# Nanobody variants against small ribosomal subunit protein bS6

The target is small ribosomal subunit protein bS6 from the Patescibacteria group.

Target sequence: MKENKIKYQIVVVLDPKVEKKEVFIDKIGDFIDGMGAKVAKKENLGTKELAYEIKENNKADFWILNVESEKNLKFNDFNVFLNREVNVIRYLILK

Starting nanobody, numbered sequentially along the chain: QLQLVESGGGLVQAGGSLRLSCTASGSNFLMGWFRQGPGKEREFVAVIFWIADLSYYVDSVKGRFTISRDNAKNTLYLQMNSLKSEDTAVYYCAAGDDDNSNKAYWGKGTRVTVSS

Modelled complex:
Amino acid sequence: MKENKIKYQIVVVLDPKVEKKEVFIDKIGDFIDGMGAKVAKKENLGTKELAYEIKENNKADFWILNVESEKNLKFNDFNVFLNREVNVIRYLILK
Amino acid sequence: QLQLVESGGGLVQAGGSLRLSCTASGSNFLMGWFRQGPGKEREFVAVIFWIADLSYYVDSVKGRFTISRDNAKNTLYLQMNSLKSEDTAVYYCAAGDDDNSNKAYWGKGTRVTVSS
Repeated sequence: MKENKIKYQIVVVLDPKVEKKEVFIDKIGDFIDGMGAKVAKKENLGTKELAYEIKENNKADFWILNVESEKNLKFNDFNVFLNREVNVIRYLILK
Repeated sequence: QLQLVESGGGLVQAGGSLRLSCTASGSNFLMGWFRQGPGKEREFVAVIFWIADLSYYVDSVKGRFTISRDNAKNTLYLQMNSLKSEDTAVYYCAAGDDDNSNKAYWGKGTRVTVSS
């Protein structure tokens, strides 16, 4: 039987001052697990200088989460979760 | 609103090269390329974080494809070298704009066919 998986790339851009970045990314991963999906891979792209300041930061820490799901996900609660996180400068859900 | 205009697709022999372009009408925090092969789901190819000049690629194109930009023209490029038949797809430009949106915008796509 063919696997019928839907793939998402979730971009998460963190405040560079977050001390335990992997723990925080794991918290996001746990939320995604609670949505019935799986984080197949977490990619840290590093802390990089920004072309312009965002929320008084001239650097940010860039992550991509590769997410797989057997069904289309609804991101309403995920959006509420991330929008309340002061450590998250930006995020983007790519399908 | 945000508009993306792709170009550069075509027919090319295996082992050949092709360069795709995508011109955006607005500000972006990232831009990238996705592709959809015959009978397949759309898949990630590469992104560049505009605000940090940081690139990330899917493993299958690393070393063969290069994503780049021209800030003055607000134009994204994908240089595709050592093309293989499995690279045959419609290539879509994507962008996340600067408006603190969690939403991506997509172009109409440009077709790349790699023949043996």

All structures and binding effects here are computed predictions that only experiments could confirm.

## 1. p.Tyr56Gln/p.Asp98Ser

What do these two polar replacements do to the starting binder?

Predicted binding is weaker, so the start remains the current lead. Gln56 keeps contact with target Leu45 and Ile64 and hydrogen-bonds to Glu43. Ser98 trades a hydrogen bond with target Tyr52 for a backbone bond to Arg90. Losing either the aromatic ring or the aspartate's bond could be responsible.

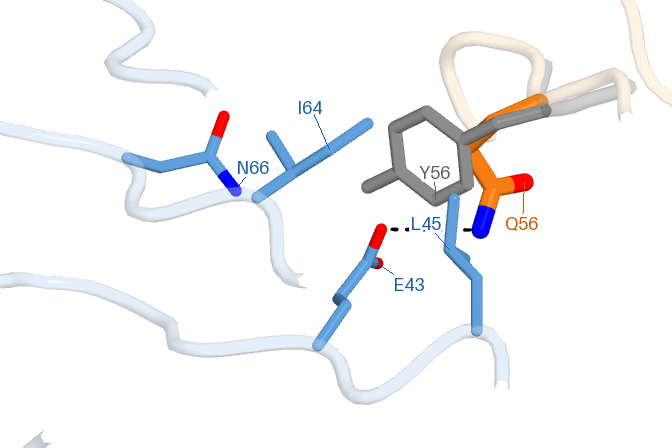
The p.Tyr56Gln edit, old side chain gray and new orange, with target Glu43, Leu45 and Ile64 in blue. In every panel, a dashed line is a polar contact in that particular model; the text counts only contacts that most of the models share.

## 2. p.Gly96Leu

Does adding a hydrophobic side chain here matter?

Predicted binding is essentially unchanged, and glycine stays. Leu96 rests against target Leu92, which glycine only grazes. However, binder Leu30 loses target Val11 and binder Phe49 loses target Leu45, perhaps offsetting the gain.

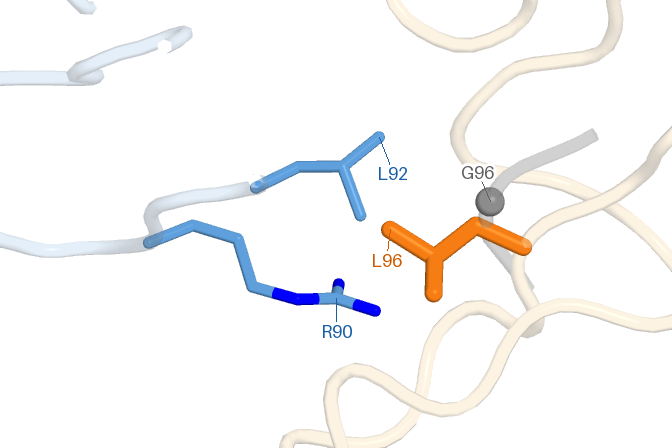
The p.Gly96Leu edit beside target Arg90 and Leu92.

## 3. p.Val47Met/p.Tyr56Met/p.Asp98Tyr

How do two methionines and a new tyrosine fare?

The modelled interface deteriorates, and the edits are dropped. Met47 reaches target Val11 and Ile64, but Met56 gives up target Glu43 and Leu45. Tyr98 touches target Tyr52 without aspartate's hydrogen bond to it. The added contacts apparently cannot repay these losses.

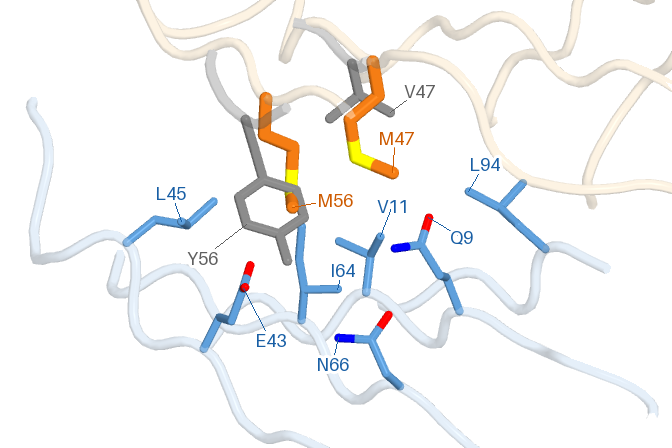
The p.Val47Met/p.Tyr56Met edits with target Val11, Glu43, Leu45 and Ile64.

## 4. p.Phe29Leu/p.Leu54Asn

What follows when one side chain shrinks and another turns polar?

The variant is far inferior by the score and is discarded. In the current lead, Phe29 meets target Arg90 and Leu92, while Leu54 meets target Leu45, Lys48 and Phe62. The variant cannot be placed reliably, so lost hydrophobic packing is only a plausible explanation.

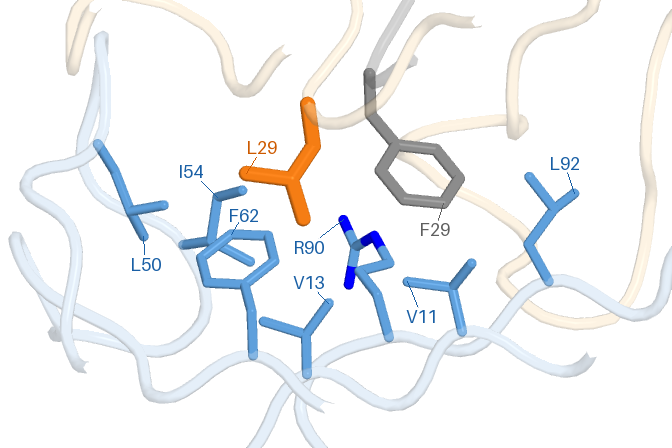
The p.Phe29Leu edit with target Val11, Val13, Arg90 and Leu92.

## 5. p.Phe49Asn/p.Ala104Asp

What if an amide and an acid replace nonpolar residues?

Predicted binding is much weaker, and the current lead stands. Binder Phe49 normally covers target Val11, Leu45, Phe62 and Ile64, and binder Ala104 brushes target Leu92 and Leu94. Polar groups probably suit these greasy surfaces poorly, although the variant's placement is too uncertain to reveal its contacts.

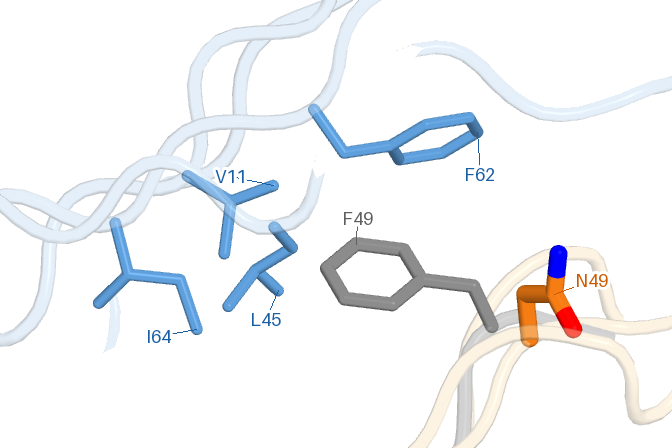
The p.Phe49Asn edit, overlaid on the earlier design's pose, with target Val11, Leu45, Phe62 and Ile64.

## 6. p.Phe29Arg/p.Ile51Thr/p.Leu54Ile

How do a new charge, a hydroxyl and altered branching combine?

They are predicted to weaken binding and are not kept. The binder shifts, and Arg29 leaves target Arg90 and Leu92 to hydrogen-bond with Tyr52. Thr51 retains the backbone bond to target Ala51 but loses Leu50 and Phe62, while Ile54 loses target Leu45. Thinner hydrophobic coverage is a likely cause.

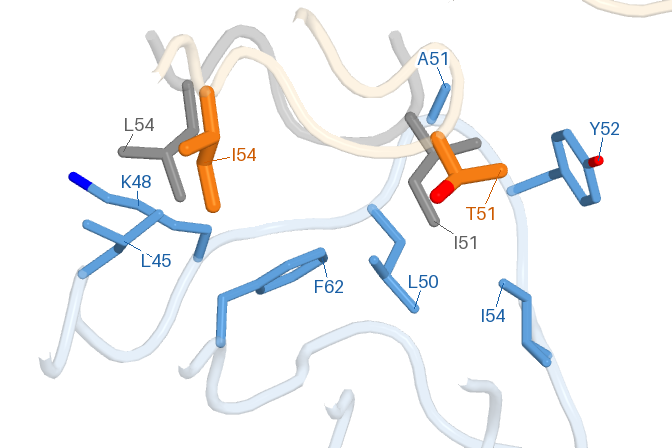
The p.Ile51Thr/p.Leu54Ile edits with target Leu45, Leu50, Ala51 and Phe62.

## 7. p.Ala52Val/p.Asp98Asn

What comes of enlarging an alanine and neutralizing an aspartate?

The modelled interface deteriorates, so neither edit stays. Val52 adds target Lys48 and Leu50 to its Phe62 contact. Asn98 exchanges the bond with target Tyr52 for a backbone bond to Arg90, and binder Asn102 loses target Tyr91. These losses may outweigh the extra packing.

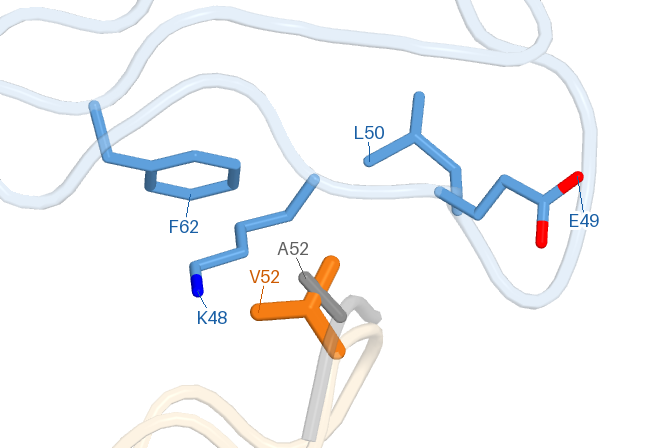
The p.Ala52Val edit near target Lys48, Leu50 and Phe62.

## 8. p.Phe29Trp/p.Asn102Trp

How does the binder respond to two tryptophans?

Predicted binding is stronger, making this the current lead. Trp29 keeps target Arg90 and Leu92 and adds Val11, Val13 and Tyr91. Trp102 still contacts target Tyr91, now bonding backbone to backbone. The broader ring at 29 plausibly covers more nonpolar surface, but neither edit is tested alone.

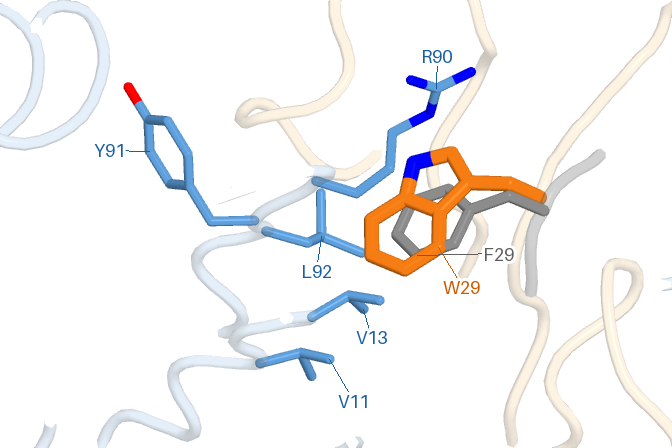
The p.Phe29Trp edit among target Val11, Val13, Arg90, Tyr91 and Leu92.

## 9. p.Gly96Asp

What does an acid do in place of glycine?

The variant is level by the score, and glycine again stays. Asp96 makes fuller contact with target Leu92, as leucine does in variant 2. Similar results from such different side chains suggest that this contact contributes little.

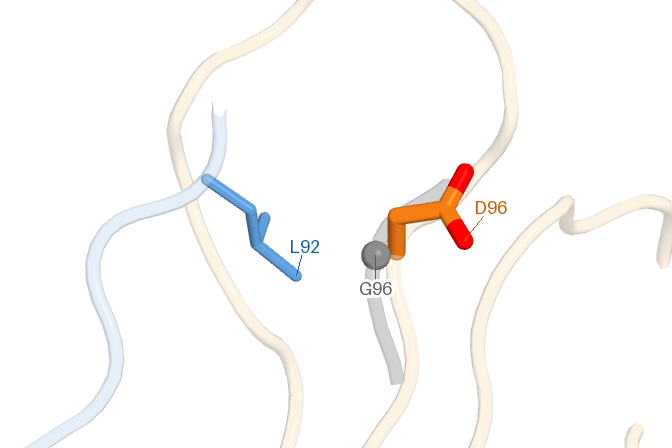
The p.Gly96Asp edit beside target Leu92.

## 10. p.Leu54Tyr

How does an aromatic ring compare with leucine here?

Tyrosine is predicted to weaken binding, so leucine remains. Tyr54 keeps target Leu45 and Lys48 but loses Phe62. This single edit suggests that leucine's compact, branched shape fits the patch better than a long, flat ring.

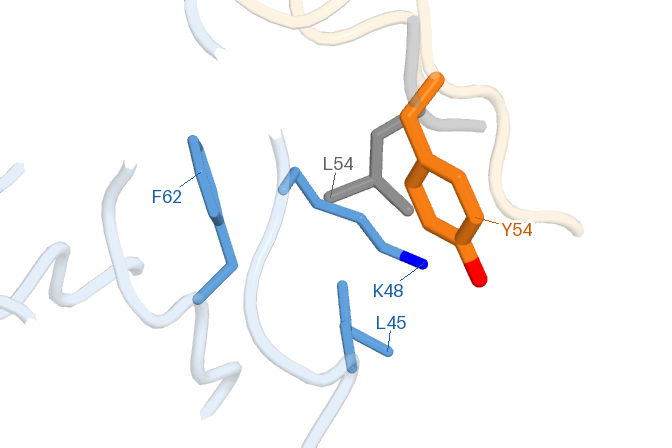
The p.Leu54Tyr edit with target Leu45, Lys48 and Phe62.

## 11. p.Asp97Ser/p.Ser101Pro/p.Trp102Asn

What happens when the binder's third variable loop takes these edits together?

The modelled interface improves, and all three enter the current lead. Position 97 still has no stable target contact, and Pro101 meets target Arg90 as serine does. The restored Asn102 lies against target Tyr91 and bonds to its backbone. These similar contacts leave the gain unexplained, though proline may stiffen the loop.

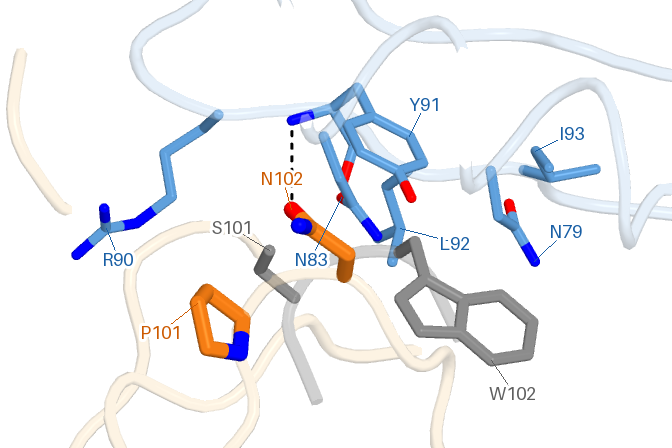
The p.Ser101Pro/p.Trp102Asn edits near target Arg90, Tyr91 and Leu92.

## 12. p.Asn102Asp

Does exchanging this amide for an acid matter?

Predicted binding is about the same, and asparagine is retained. Asp102 still touches and hydrogen-bonds to target Tyr91, so this position appears to tolerate a negative charge.

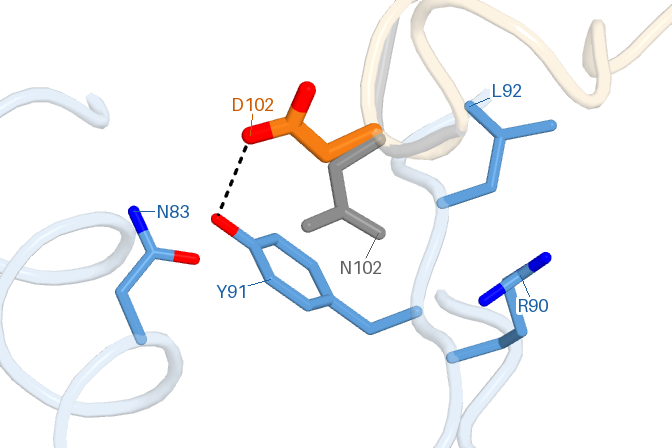
The p.Asn102Asp edit with target Asn83, Arg90 and Tyr91.

## 13. p.Ile51Thr/p.Leu54Gly/p.Asn102Ile

What results from trimming two side chains and making another hydrophobic?

The variant is inferior by the score and is set aside. Thr51 loses target Leu50, Ile54 and Phe62 despite keeping its backbone bond. Gly54 only skims target Lys48, and Ile102 meets target Tyr91 without a hydrogen bond. Lost packing and lost bonding may both contribute.

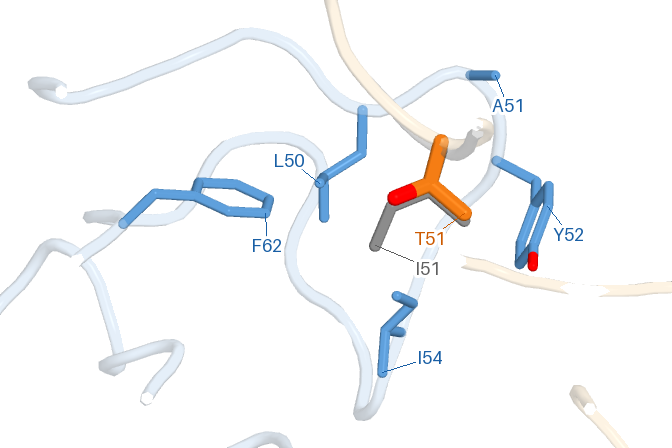
The p.Ile51Thr edit with target Leu50, Ala51, Tyr52, Ile54 and Phe62.

## 14. p.Trp29Glu/p.Asn102Leu

How do glutamate and leucine serve at these positions?

The modelled interface deteriorates sharply, and the current lead is unchanged. Glu29 forms a salt bridge with target Arg90 but abandons Val11, Val13, Tyr91 and Leu92. Leu102 bonds backbone to backbone with target Tyr91 and leans on Leu92, while binder Asp98 loses its bond to target Tyr52. A salt bridge seems a poor substitute for broad aromatic packing, though the edits are not separated.

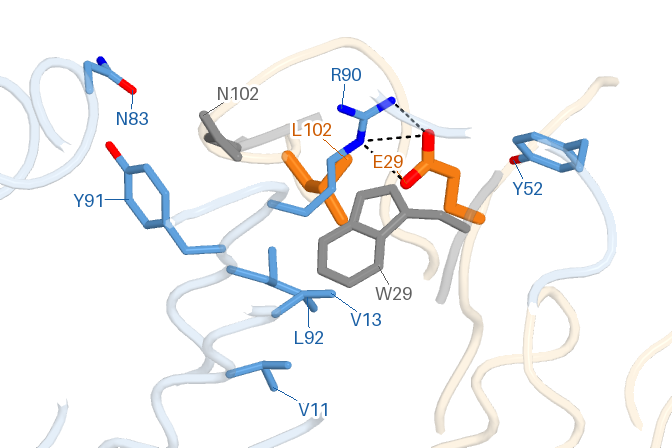
The p.Trp29Glu/p.Asn102Leu edits with target Val11, Val13, Arg90, Tyr91 and Leu92.

## 15. p.Asp53Pro

What does proline do in the second variable loop?

It is predicted to strengthen binding and joins the current lead. Asp53 has no lasting target contact, and Pro53 only brushes target Lys48 and Glu49. Binder Tyr56 switches its hydrogen bond from target Glu43 to Asn66, and some packing is lost elsewhere. The contacts offer no clear explanation, but proline may brace the loop carrying binder Ile51 and Leu54.

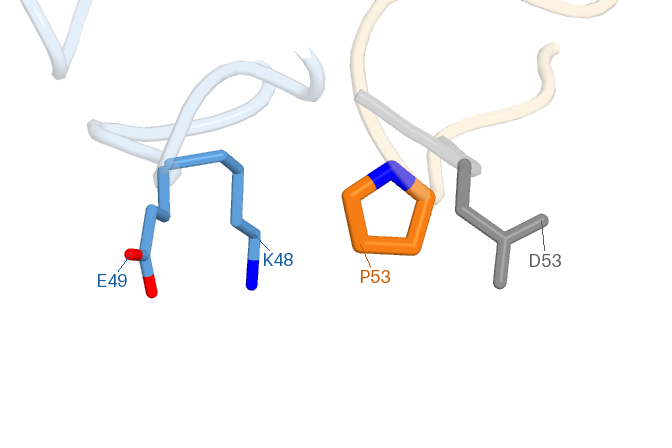
The p.Asp53Pro edit beside target Lys48 and Glu49.

## 16. p.Ile51Tyr/p.Asp98Met/p.Lys103Trp

What is the effect of three larger side chains?

Predicted binding is far weaker, and none is kept. Tyr51 loses target Leu50, Ile54 and Phe62, and Met98 loses the bond to target Tyr52. Trp103 settles against target Leu92 and Leu94, but the binder shifts and its Trp29 loses target Val11, Val13 and Arg90. The added bulk may displace established contacts.

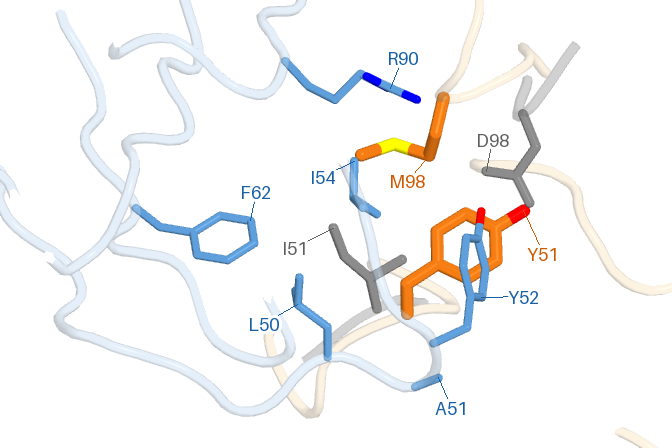
The p.Ile51Tyr/p.Asp98Met edits with target Leu50, Tyr52, Phe62 and Arg90.

## What the predictions favor

The best design is variant 15, far superior to the start by the score and with a confidently modelled interface. It carries p.Phe29Trp/p.Asp53Pro/p.Asp97Ser/p.Ser101Pro.

Final sequence: QLQLVESGGGLVQAGGSLRLSCTASGSNWLMGWFRQGPGKEREFVAVIFWIAPLSYYVDSVKGRFTISRDNAKNTLYLQMNSLKSEDTAVYYCAAGSDDNPNKAYWGKGTRVTVSS

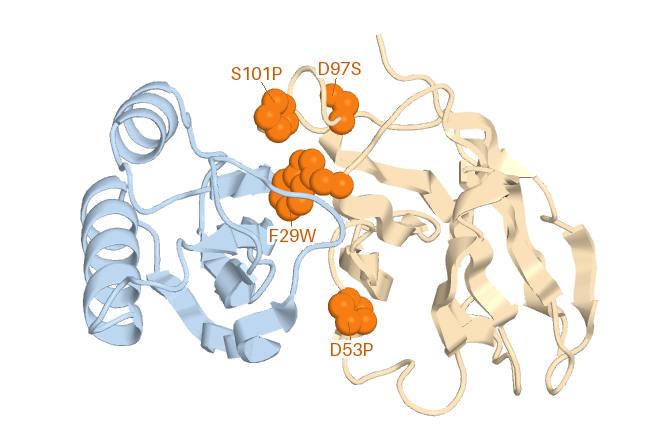
The final complex, with the target pale blue, the binder pale orange and side chains that differ from the start as orange spheres.

The predictions favor hydrophobic coverage of the target's strands and neighboring loop. That means a broad aromatic at binder position 29 over target Val11, Val13 and Leu92, aromatics at binder positions 49 and 56 around target Leu45, and branched aliphatic residues at 51 and 54 reaching target Phe62. Binder Phe34, Arg42 and Phe44 also make contact but are never varied.

Around this core, the models favor Asp98 bonding to target Tyr52, asparagine or aspartate at 102 bonding to target Tyr91, and proline at 53. Binder Ser97 and Pro101 are supported only as part of a group, and neither replacement for Gly96 adds anything.

The predictions argue against tyrosine at 54 and, from combined edits only, against replacing Asp98, enlarging Ile51, or making the core side chains smaller or more polar.